# An antibody against Staphylococcus aureus ribosomal protein bS6

The starting design is an antibody Fv that lies across the strands and an adjoining loop of its target, small ribosomal subunit protein bS6.

Target: MRTYEVMYIVRPNIEEDAKKALVERFNGILATEGAEVLEAKDWGKRRLAYEINDFKDGFYNIVRVKSDNNKATDEFQRLAKISDDIIRYMVIREDEDK

Starting design: VH: QVQLQESGPGLVKPSETLSLTCTVSGFSISDYEVHWVRQAPGKGLEWLGVIDEDGKTYYNTPFTSRLTISVDTSKNQFSLKLSSVTAADTAVYYCARSAFDSLRHWGQGTLVTVSS VL: EIVLTQSPDFQSVTPKEKVTITCRASQSEGPFLHWYQQKPDQSPKLLIKHDSWLQSGIPSRFSGSGSGTDFTLTINSLEAEDAATYYCQQHANGKLTFGQGTKLEIK

Computed backbone of the complex, before any changes:
């Protein structure tokens, strides 16, 4: 079993209902293929480390996931990469920090 | 296992170029950003700059005219060059890999002394 | 331009006491704040990221809190090994900024 830290940032000018639906959808992807979401934190709007597409801030979402495979996190990354509303994402395997 | 190790000469003469190498292992250098941070004796941490996974660099404002950060993917190495050094550039120099917006993995640091 | 101001710069502390270190950011609605510990002749060590997220292997006596411009690192029952210099850090607008540091020494 491996633990993943998944972070993604939603564009700050998204409509509130659209943001809620998007977050529900993407967090839901992380609960598939036998993966278990250990916690999901909505950190709200925060300043970006780098300006992205003229945005200086965005809505941060952080999800910890437990799984024995990469299927849920791979699908998350595939869909996040093509999303117009997710401006940045990162998946870290926590066992790489040893 | 993620590891970073700084290396270079411990002594550099004023007006010359300080040149350091950070050798990394345990991760793909095309997937992560690497930062350079220094610490003058008895002083705090000072961020110098970063090279991102695409090879783009961002430098702290005081260093934009003197600092070059680069990567050699074939050698798993990052390099730092700081030109026109003075005694004020005497410090321990660290390389560190980012965990998004924080620095989780650090090298052990190397002291560089600028002296005649 | 973000400036991080820590308080105090230096504190002589007694074991088993509660210790509080503050970090004030010059701008509101800033990025996440992170805390590092640095012992003499060692590299900095990430203690807490994202304001309050205690990192693996860090003793539970450490905690982080705050938001906006005011952040706090707390050591609930100080141990002698906690004598070190502590730094806060933010990363925004392409620039990574450290506070000036807070040095804790055992009385």
């Amino acid at each position: 079993m491996r633990t993943y830290e998944v972070m993604y940032i939603v564009r700050p000018n998204i409509e509130e209902d659209a943001k809620k639906a998007l977050v529900e959808r993407f967090n839901g992807i992380l609960a598939t293929e036998g993966a278990e979401v250990l916690e999901a934190k909505d950190w709200g709007k925060r300043r970006l480390a780098y300006e992205i597409n003229d945005f200086k801030d965005g809505f941060y979402n952080i999800v910890r996931v437990k799984s024995d495979n990469n299927k849920a996190t791979d699908e998350f990354q595939r869909l996040a990469k093509i999303s117009d509303d997710i401006i940045r994402y990162m998946v870290i395997r926590e066992d790489e920090d040893k | 296992q993620v590891q970073l190790q700084e290396s270079g000469p411990g002594l550099v003469k004023p007006s010359e170029t300080l040149s350091l190498t950070c050798t990394v292992s345990g991760f793909s250098i095309s997937d992560y950003e690497v930062h350079w941070v220094r610490q003058a004796p008895g002083k705090g941490l000072e961020w110098l700059g970063v090279i991102d996974e695409d090879g783009k660099t961002y430098y702290n404002t005081p260093f934009t005219s003197r600092l070059t950060i680069s990567v050699d993917t074939s050698k798993n190495q990052f390099s730092l060059k700081l030109s026109s050094v003075t005694a004020a550039d005497t410090a321990v120099y660290y390389c560190a890999r980012s965990a998004f917006d924080s620095l989780r993995h650090w090298g052990q640091g190397t002291l560089v002394t600028v002296s005649s | 331009e973000i400036v991080l101001t820590q308080s105090p710069d230096f504190q002589s502390v007694t074991p088993k006491e509660k210790v509080t270190i503050t970090c004030r950011a010059s701008q509101s609605e800033g990025p996440f704040l992170h805390w590092y510990q640095q012992k003499p002749d060692q590299s900095p060590k990430l203690l807490i990221k994202h304001d309050s997220w205690l990192q693996s292997g860090i003793p539970s006596r450490f905690s982080g809190s705050g938001s906006g411009t005011d952040f706090t690192l707390t050591i609930n029952s100080l141990e002698a090994e906690d004598a070190a210099t502590y730094y806060c850090q933010q990363h925004a607008n392409g620039k990574l900024t450290f506070g000036q540091g807070t040095k804790l020494e055992i009385k």

Numbering runs sequentially along each chain. Heavy Phe100 rests against target Met7, Ile9, Tyr60, Arg88 and Met90, while the light chain loops cover target Trp43, Arg46, Arg47, Ala49 and Tyr50. All structures here, and every gain, loss or lack of change, are computed rather than measured.

## Light CDR3 and heavy CDR3

Step 1. What does changing light asparagine 93 to tryptophan do?

Prediction: Binding is expected to stay about level. Tryptophan keeps the backbone hydrogen bond to target Ala49 and adds contacts with Arg47, Leu48 and Lys56, to no evident benefit. The start remains the working design.

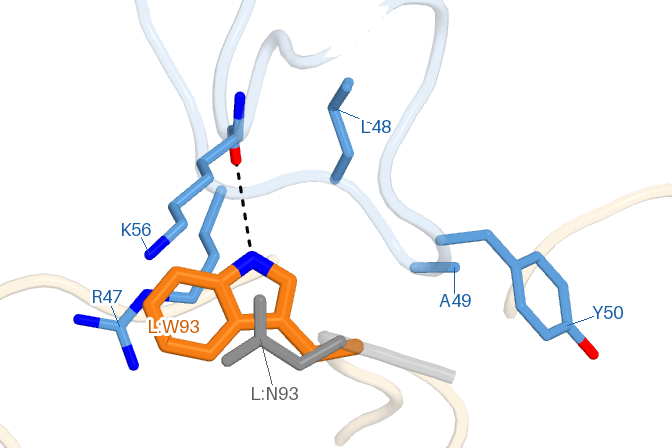
Light asparagine 93 (gray) to tryptophan (orange), with target Arg47, Leu48, Ala49, Tyr50 and Lys56 in blue. Each close-up shows one of several predicted models, with close polar atoms joined by dashes; only those that persist from model to model count as bonds in the text.

Step 2. What about heavy phenylalanine 100 to asparagine, light aspartate 51 to glycine and light asparagine 93 to aspartate?

Prediction: Modelled binding hardly changes, and the set is dropped. In a shifted pose, heavy Asn100 covers less surface but hydrogen-bonds to target Glu5. The light chain loses its salt bridge to target Arg46 and backbone bonds to Ala49. New contacts at the target's tail may compensate.

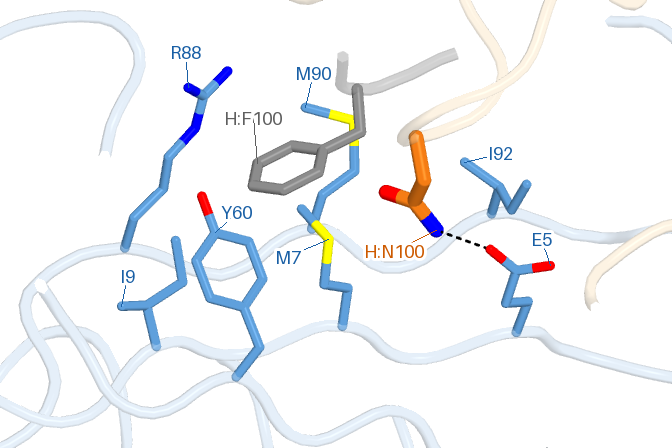
Heavy phenylalanine 100 to asparagine, near target Glu5, Met7 and Met90.

Step 3. How do heavy alanine 99 to arginine, light serine 52 to valine and light glycine 94 to methionine fare?

Prediction: They are predicted to diminish binding and are discarded. Originally these residues graze target Ile92, graze Trp43 and bond to the Ala49 backbone, respectively. Larger replacements might crowd the interface, but no reliable pose emerges to show it.

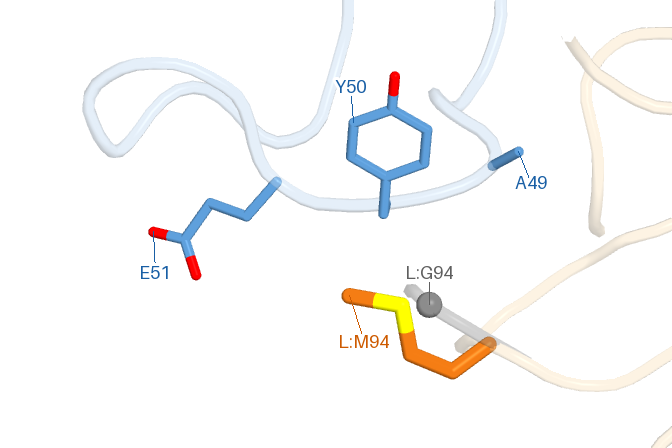
Light glycine 94 to methionine, with target Ala49, Tyr50 and Glu51.

Step 4. What follows from heavy arginine 104 to histidine?

Prediction: Computed binding is much the same, so arginine stays. Histidine turns a glancing contact with target Asp97 into a hydrogen bond, perhaps worth little so near the chain's end.

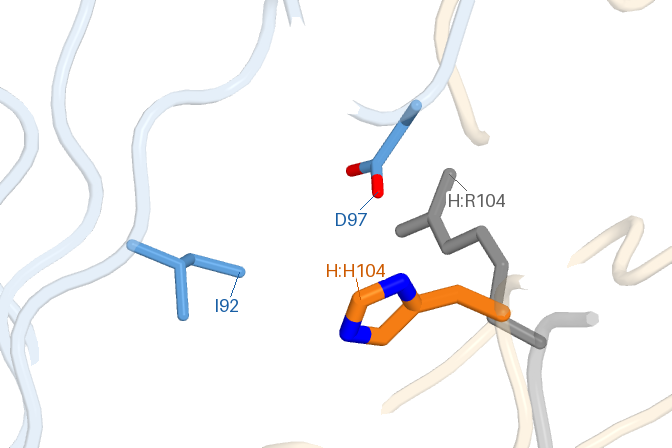
Heavy arginine 104 to histidine, with target Ile92 and Asp97.

Step 5. How does heavy phenylalanine 100 to leucine compare?

Prediction: The modelled effect is neutral, and phenylalanine stays. Leucine still meets target Met7 and Arg88 but loses Ile9, Tyr60 and Met90. Its neighbours gain contacts with target Ile92 and Asp97, possibly offsetting this.

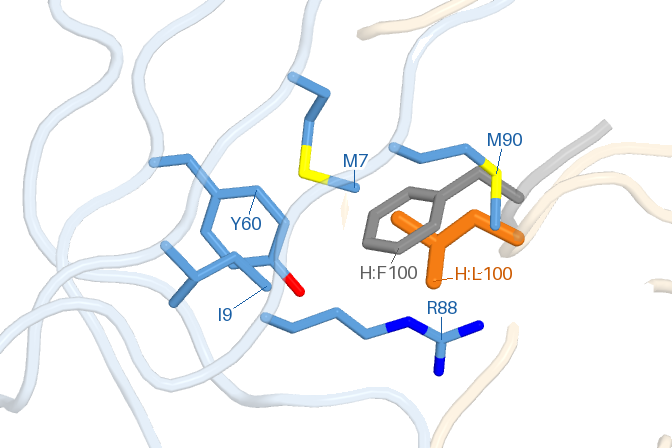
Heavy phenylalanine 100 to leucine, among target Met7, Ile9, Tyr60, Arg88 and Met90.

Step 6. What does heavy aspartate 101 to glutamate do?

Prediction: This mutation is predicted to boost binding and joins the working design. Aspartate only brushes target Ala49, whereas glutamate lies against Ala49 and Tyr60 and hydrogen-bonds to the tyrosine. The charge is unchanged, so extra reach probably explains the gain.

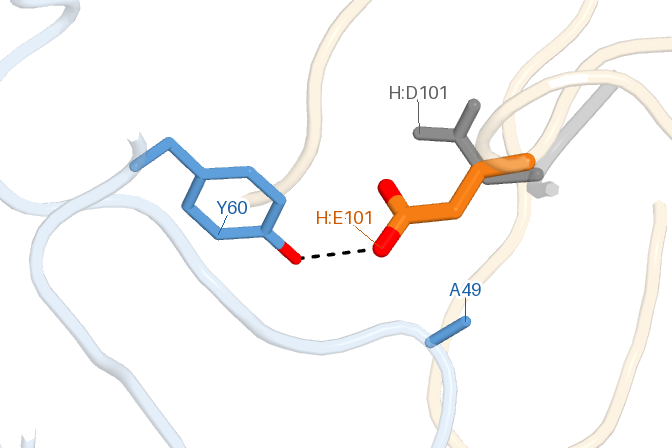
Heavy aspartate 101 to glutamate, beside target Ala49 and Tyr60.

## Light CDR1 and the target's arginine pair

Step 7. What about light phenylalanine 32 to glutamine?

Prediction: It probably diminishes predicted binding and is not kept. The ring spans target Trp43, Arg46 and Tyr60, while glutamine retains only Trp43. A flexible amide may cover these flat side chains less well.

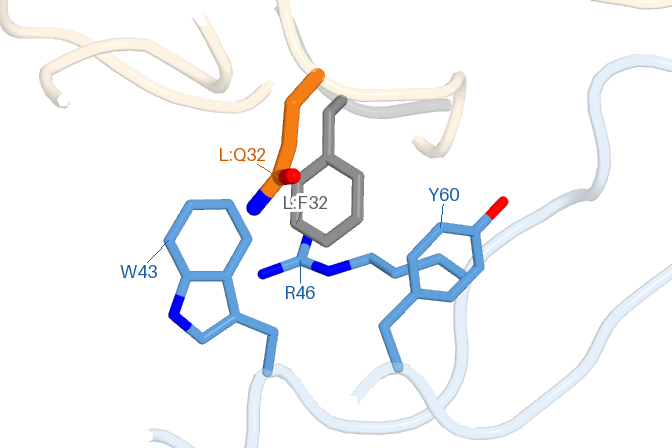
Light phenylalanine 32 to glutamine, with target Trp43, Arg46 and Tyr60.

Step 8. What happens with heavy valine 50 to methionine, light glycine 30 to glutamine and light phenylalanine 32 to aspartate?

Prediction: Binding is expected to hold steady, and none is adopted. Light Asp32 trades the ring's contacts for a salt bridge to target Arg46, which may repay the loss. Light Gln30 touches that arginine but gives up a backbone bond to target Arg47. Either residue at heavy position 50 only skims target Tyr50.

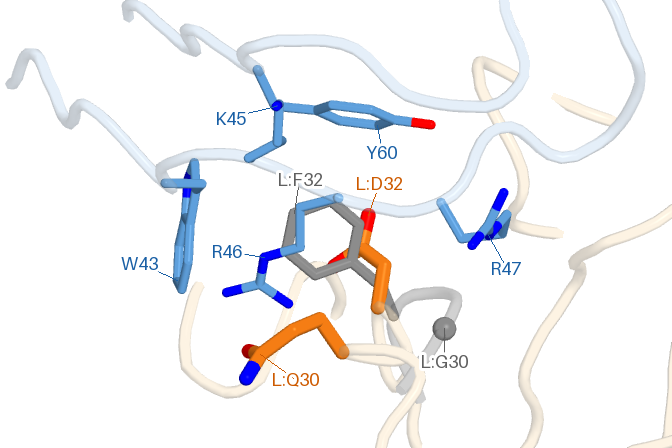
Light phenylalanine 32 to aspartate and glycine 30 to glutamine, near target Trp43, Arg46, Arg47 and Tyr60.

Step 9. How does light proline 31 to glutamate fare?

Prediction: A boost in binding is predicted, and the mutation is carried forward. Both residues lean on target Arg47, so that contact does not explain it. Light Glu29 now meets the same arginine, suggesting that removing proline lets the loop settle differently.

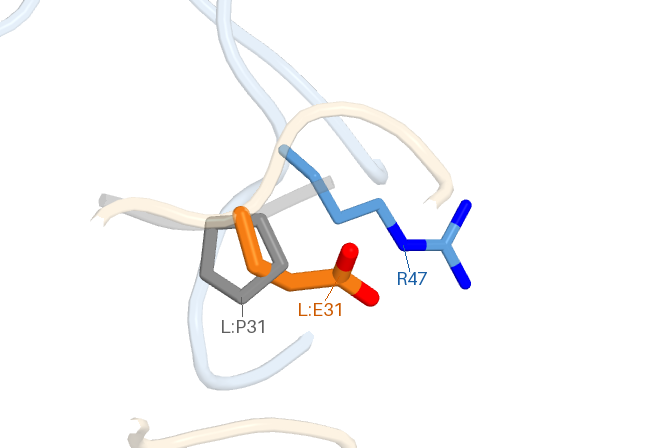
Light proline 31 to glutamate, beside target Arg47.

## The CDR2 loops and their neighbours

Step 10. What comes of heavy tyrosine 58 to phenylalanine, light aspartate 51 to glycine and light glutamine 55 to asparagine?

Prediction: The set is predicted to diminish binding sharply and is rejected. Heavy Phe58 gains contact with target Ala49 and Tyr50, but light Gly51 loses the salt bridge to target Arg46, and light Asn55 a faint touch on Glu5. The pose shifts, and heavy Phe100 leaves target Ile9, Arg88 and Tyr89. Light Gly51 also appears in neutral step 2, so it cannot simply take the blame.

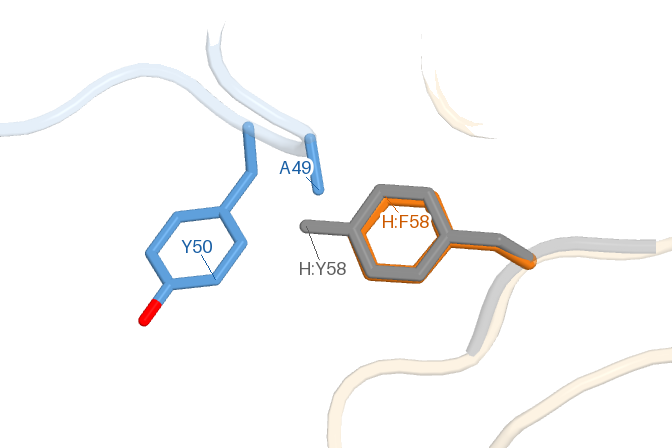
Heavy tyrosine 58 to phenylalanine near target Ala49 and Tyr50, with the old binder laid onto the new pose.

Step 11. What about heavy glutamate 101 to methionine, light phenylalanine 32 to glutamine and light serine 52 to phenylalanine?

Prediction: Computed binding is greatly diminished, so the working design stands. No dependable pose is found. The replacements plausibly sacrifice heavy Glu101's hydrogen bond to target Tyr60, light Ser52's to target Lys41, and light Phe32's aromatic packing.

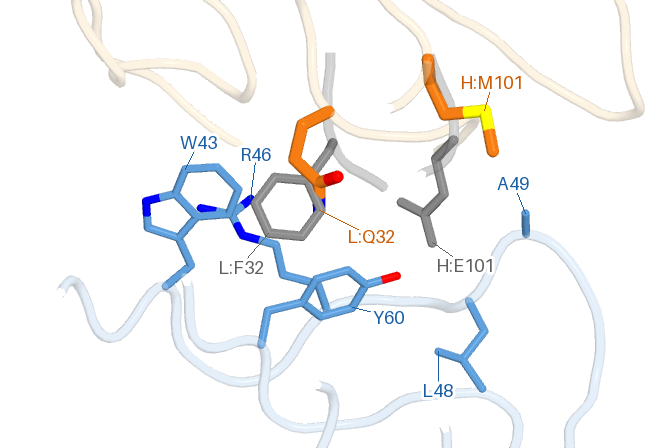
Light phenylalanine 32 to glutamine and heavy glutamate 101 to methionine, with target Trp43, Arg46, Ala49 and Tyr60.

Step 12. How do heavy alanine 99 to leucine, light glutamate 31 to alanine and light asparagine 93 to aspartate fare?

Prediction: Together they are predicted to boost binding, and all are kept. Heavy Leu99 settles against hydrophobic target Met90 and Ile92, which alanine scarcely reaches. Light Asp93 adds a salt bridge to target Arg47 while preserving the backbone bond to Ala49. Light Ala31 exchanges contact with target Arg47 for a backbone hydrogen bond to Arg46. No mutation can be credited alone.

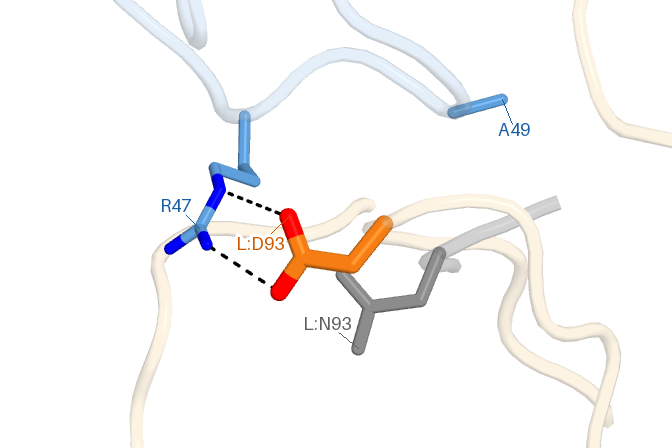
Light asparagine 93 to aspartate, with target Arg47 and Ala49.

## Around target Tyr50 and Tyr60

Step 13. What does heavy aspartate 52 to asparagine do?

Prediction: Little change in binding is expected, and aspartate stays. Asparagine reaches target Tyr50, where aspartate has no lasting contact, but light CDR1 loses contacts with target Arg46 and Arg47, perhaps cancelling any gain.

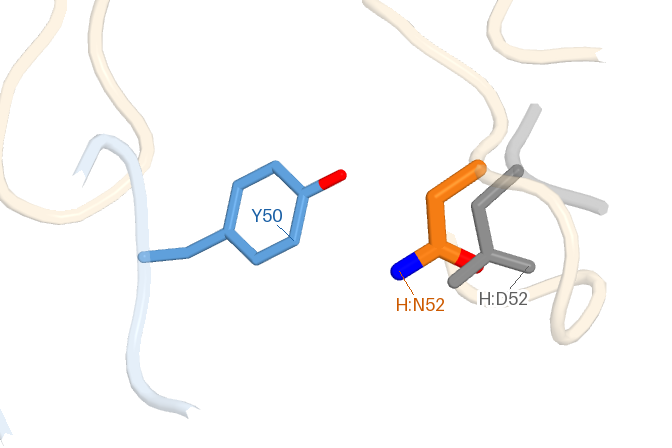
Heavy aspartate 52 to asparagine, beside target Tyr50.

Step 14. How does light phenylalanine 32 to isoleucine compare?

Prediction: Isoleucine is predicted to diminish binding and is set aside. It keeps target Arg46 and Tyr60 but loses Trp43, and heavy Glu33's salt bridge to target Arg88 disappears. Like glutamine, it seems to offer neither the ring's breadth nor aspartate's compensating charge.

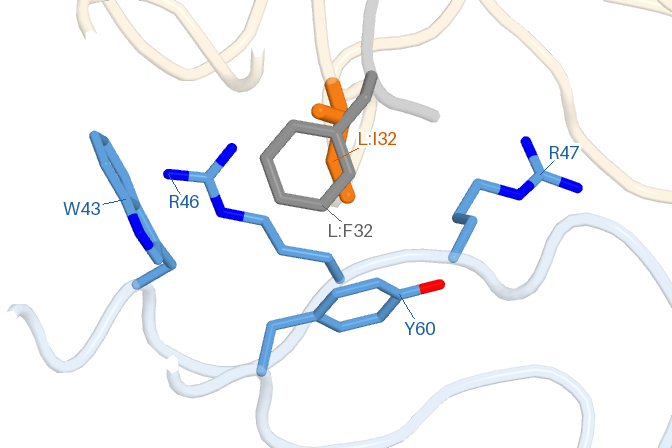
Light phenylalanine 32 to isoleucine, with target Trp43, Arg46, Arg47 and Tyr60.

Step 15. What follows from heavy histidine 35 to alanine, heavy glutamate 101 to tryptophan and heavy histidine 105 to tyrosine?

Prediction: They diminish modelled binding severely and are dropped. Heavy Trp101 meets target Ala49 and Tyr50 but forfeits the Tyr60 hydrogen bond. Heavy Tyr105 bonds to target Asp95 instead of Asp97, and heavy Ala35 loses a slight touch on target Tyr50. Heavy Glu33's bridge to target Arg88 also breaks, suggesting wider disruption.

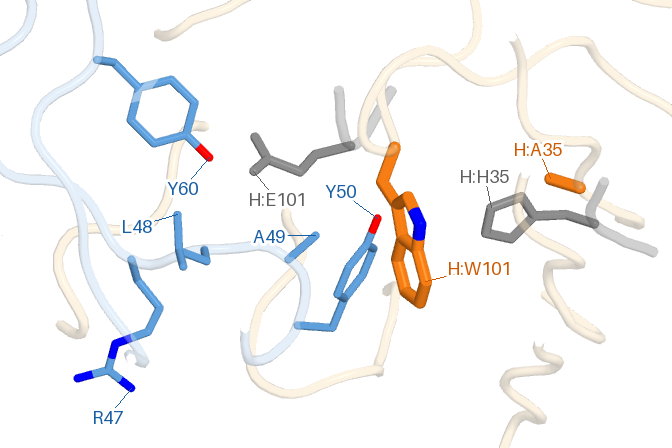
Heavy glutamate 101 to tryptophan and histidine 35 to alanine, near target Ala49, Tyr50 and Tyr60.

## The whole interface

The best design is the one from step 12, predicted to bind far better than the start. It carries heavy Leu99 and Glu101 with light Ala31 and Asp93.

Final design: VH: QVQLQESGPGLVKPSETLSLTCTVSGFSISDYEVHWVRQAPGKGLEWLGVIDEDGKTYYNTPFTSRLTISVDTSKNQFSLKLSSVTAADTAVYYCARSLFESLRHWGQGTLVTVSS VL: EIVLTQSPDFQSVTPKEKVTITCRASQSEGAFLHWYQQKPDQSPKLLIKHDSWLQSGIPSRFSGSGSGTDFTLTINSLEAEDAATYYCQQHADGKLTFGQGTKLEIK

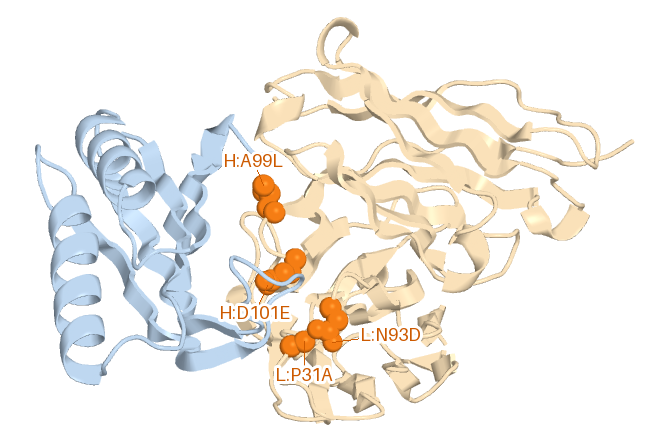
The final complex, with the target pale blue, the binder pale orange and side chains that differ from the start as orange spheres.

In heavy CDR3, the predictions favor glutamate at 101, long enough to hydrogen-bond to target Tyr60. Hydrophobic heavy Leu99, gained within a combination, suits target Met90 and Ile92. Heavy Phe100 covers the neighbouring strands, although leucine does about as well.

In the light chain, they favor phenylalanine at 32 across target Trp43, Arg46 and Tyr60, and apparently a residue other than proline at 31. Acidic light residues 29, 51 and 93 complement target Arg46 and Arg47, though none is tested alone, while the backbone at light 93 and 94 holds target Ala49.

The predictions argue against glutamine or isoleucine at light 32, combinations that replace heavy Glu101 with a hydrophobic residue, and enlarging heavy 99 and light 52 and 94 together as in step 3. Extra contacts alone often leave predicted binding unchanged.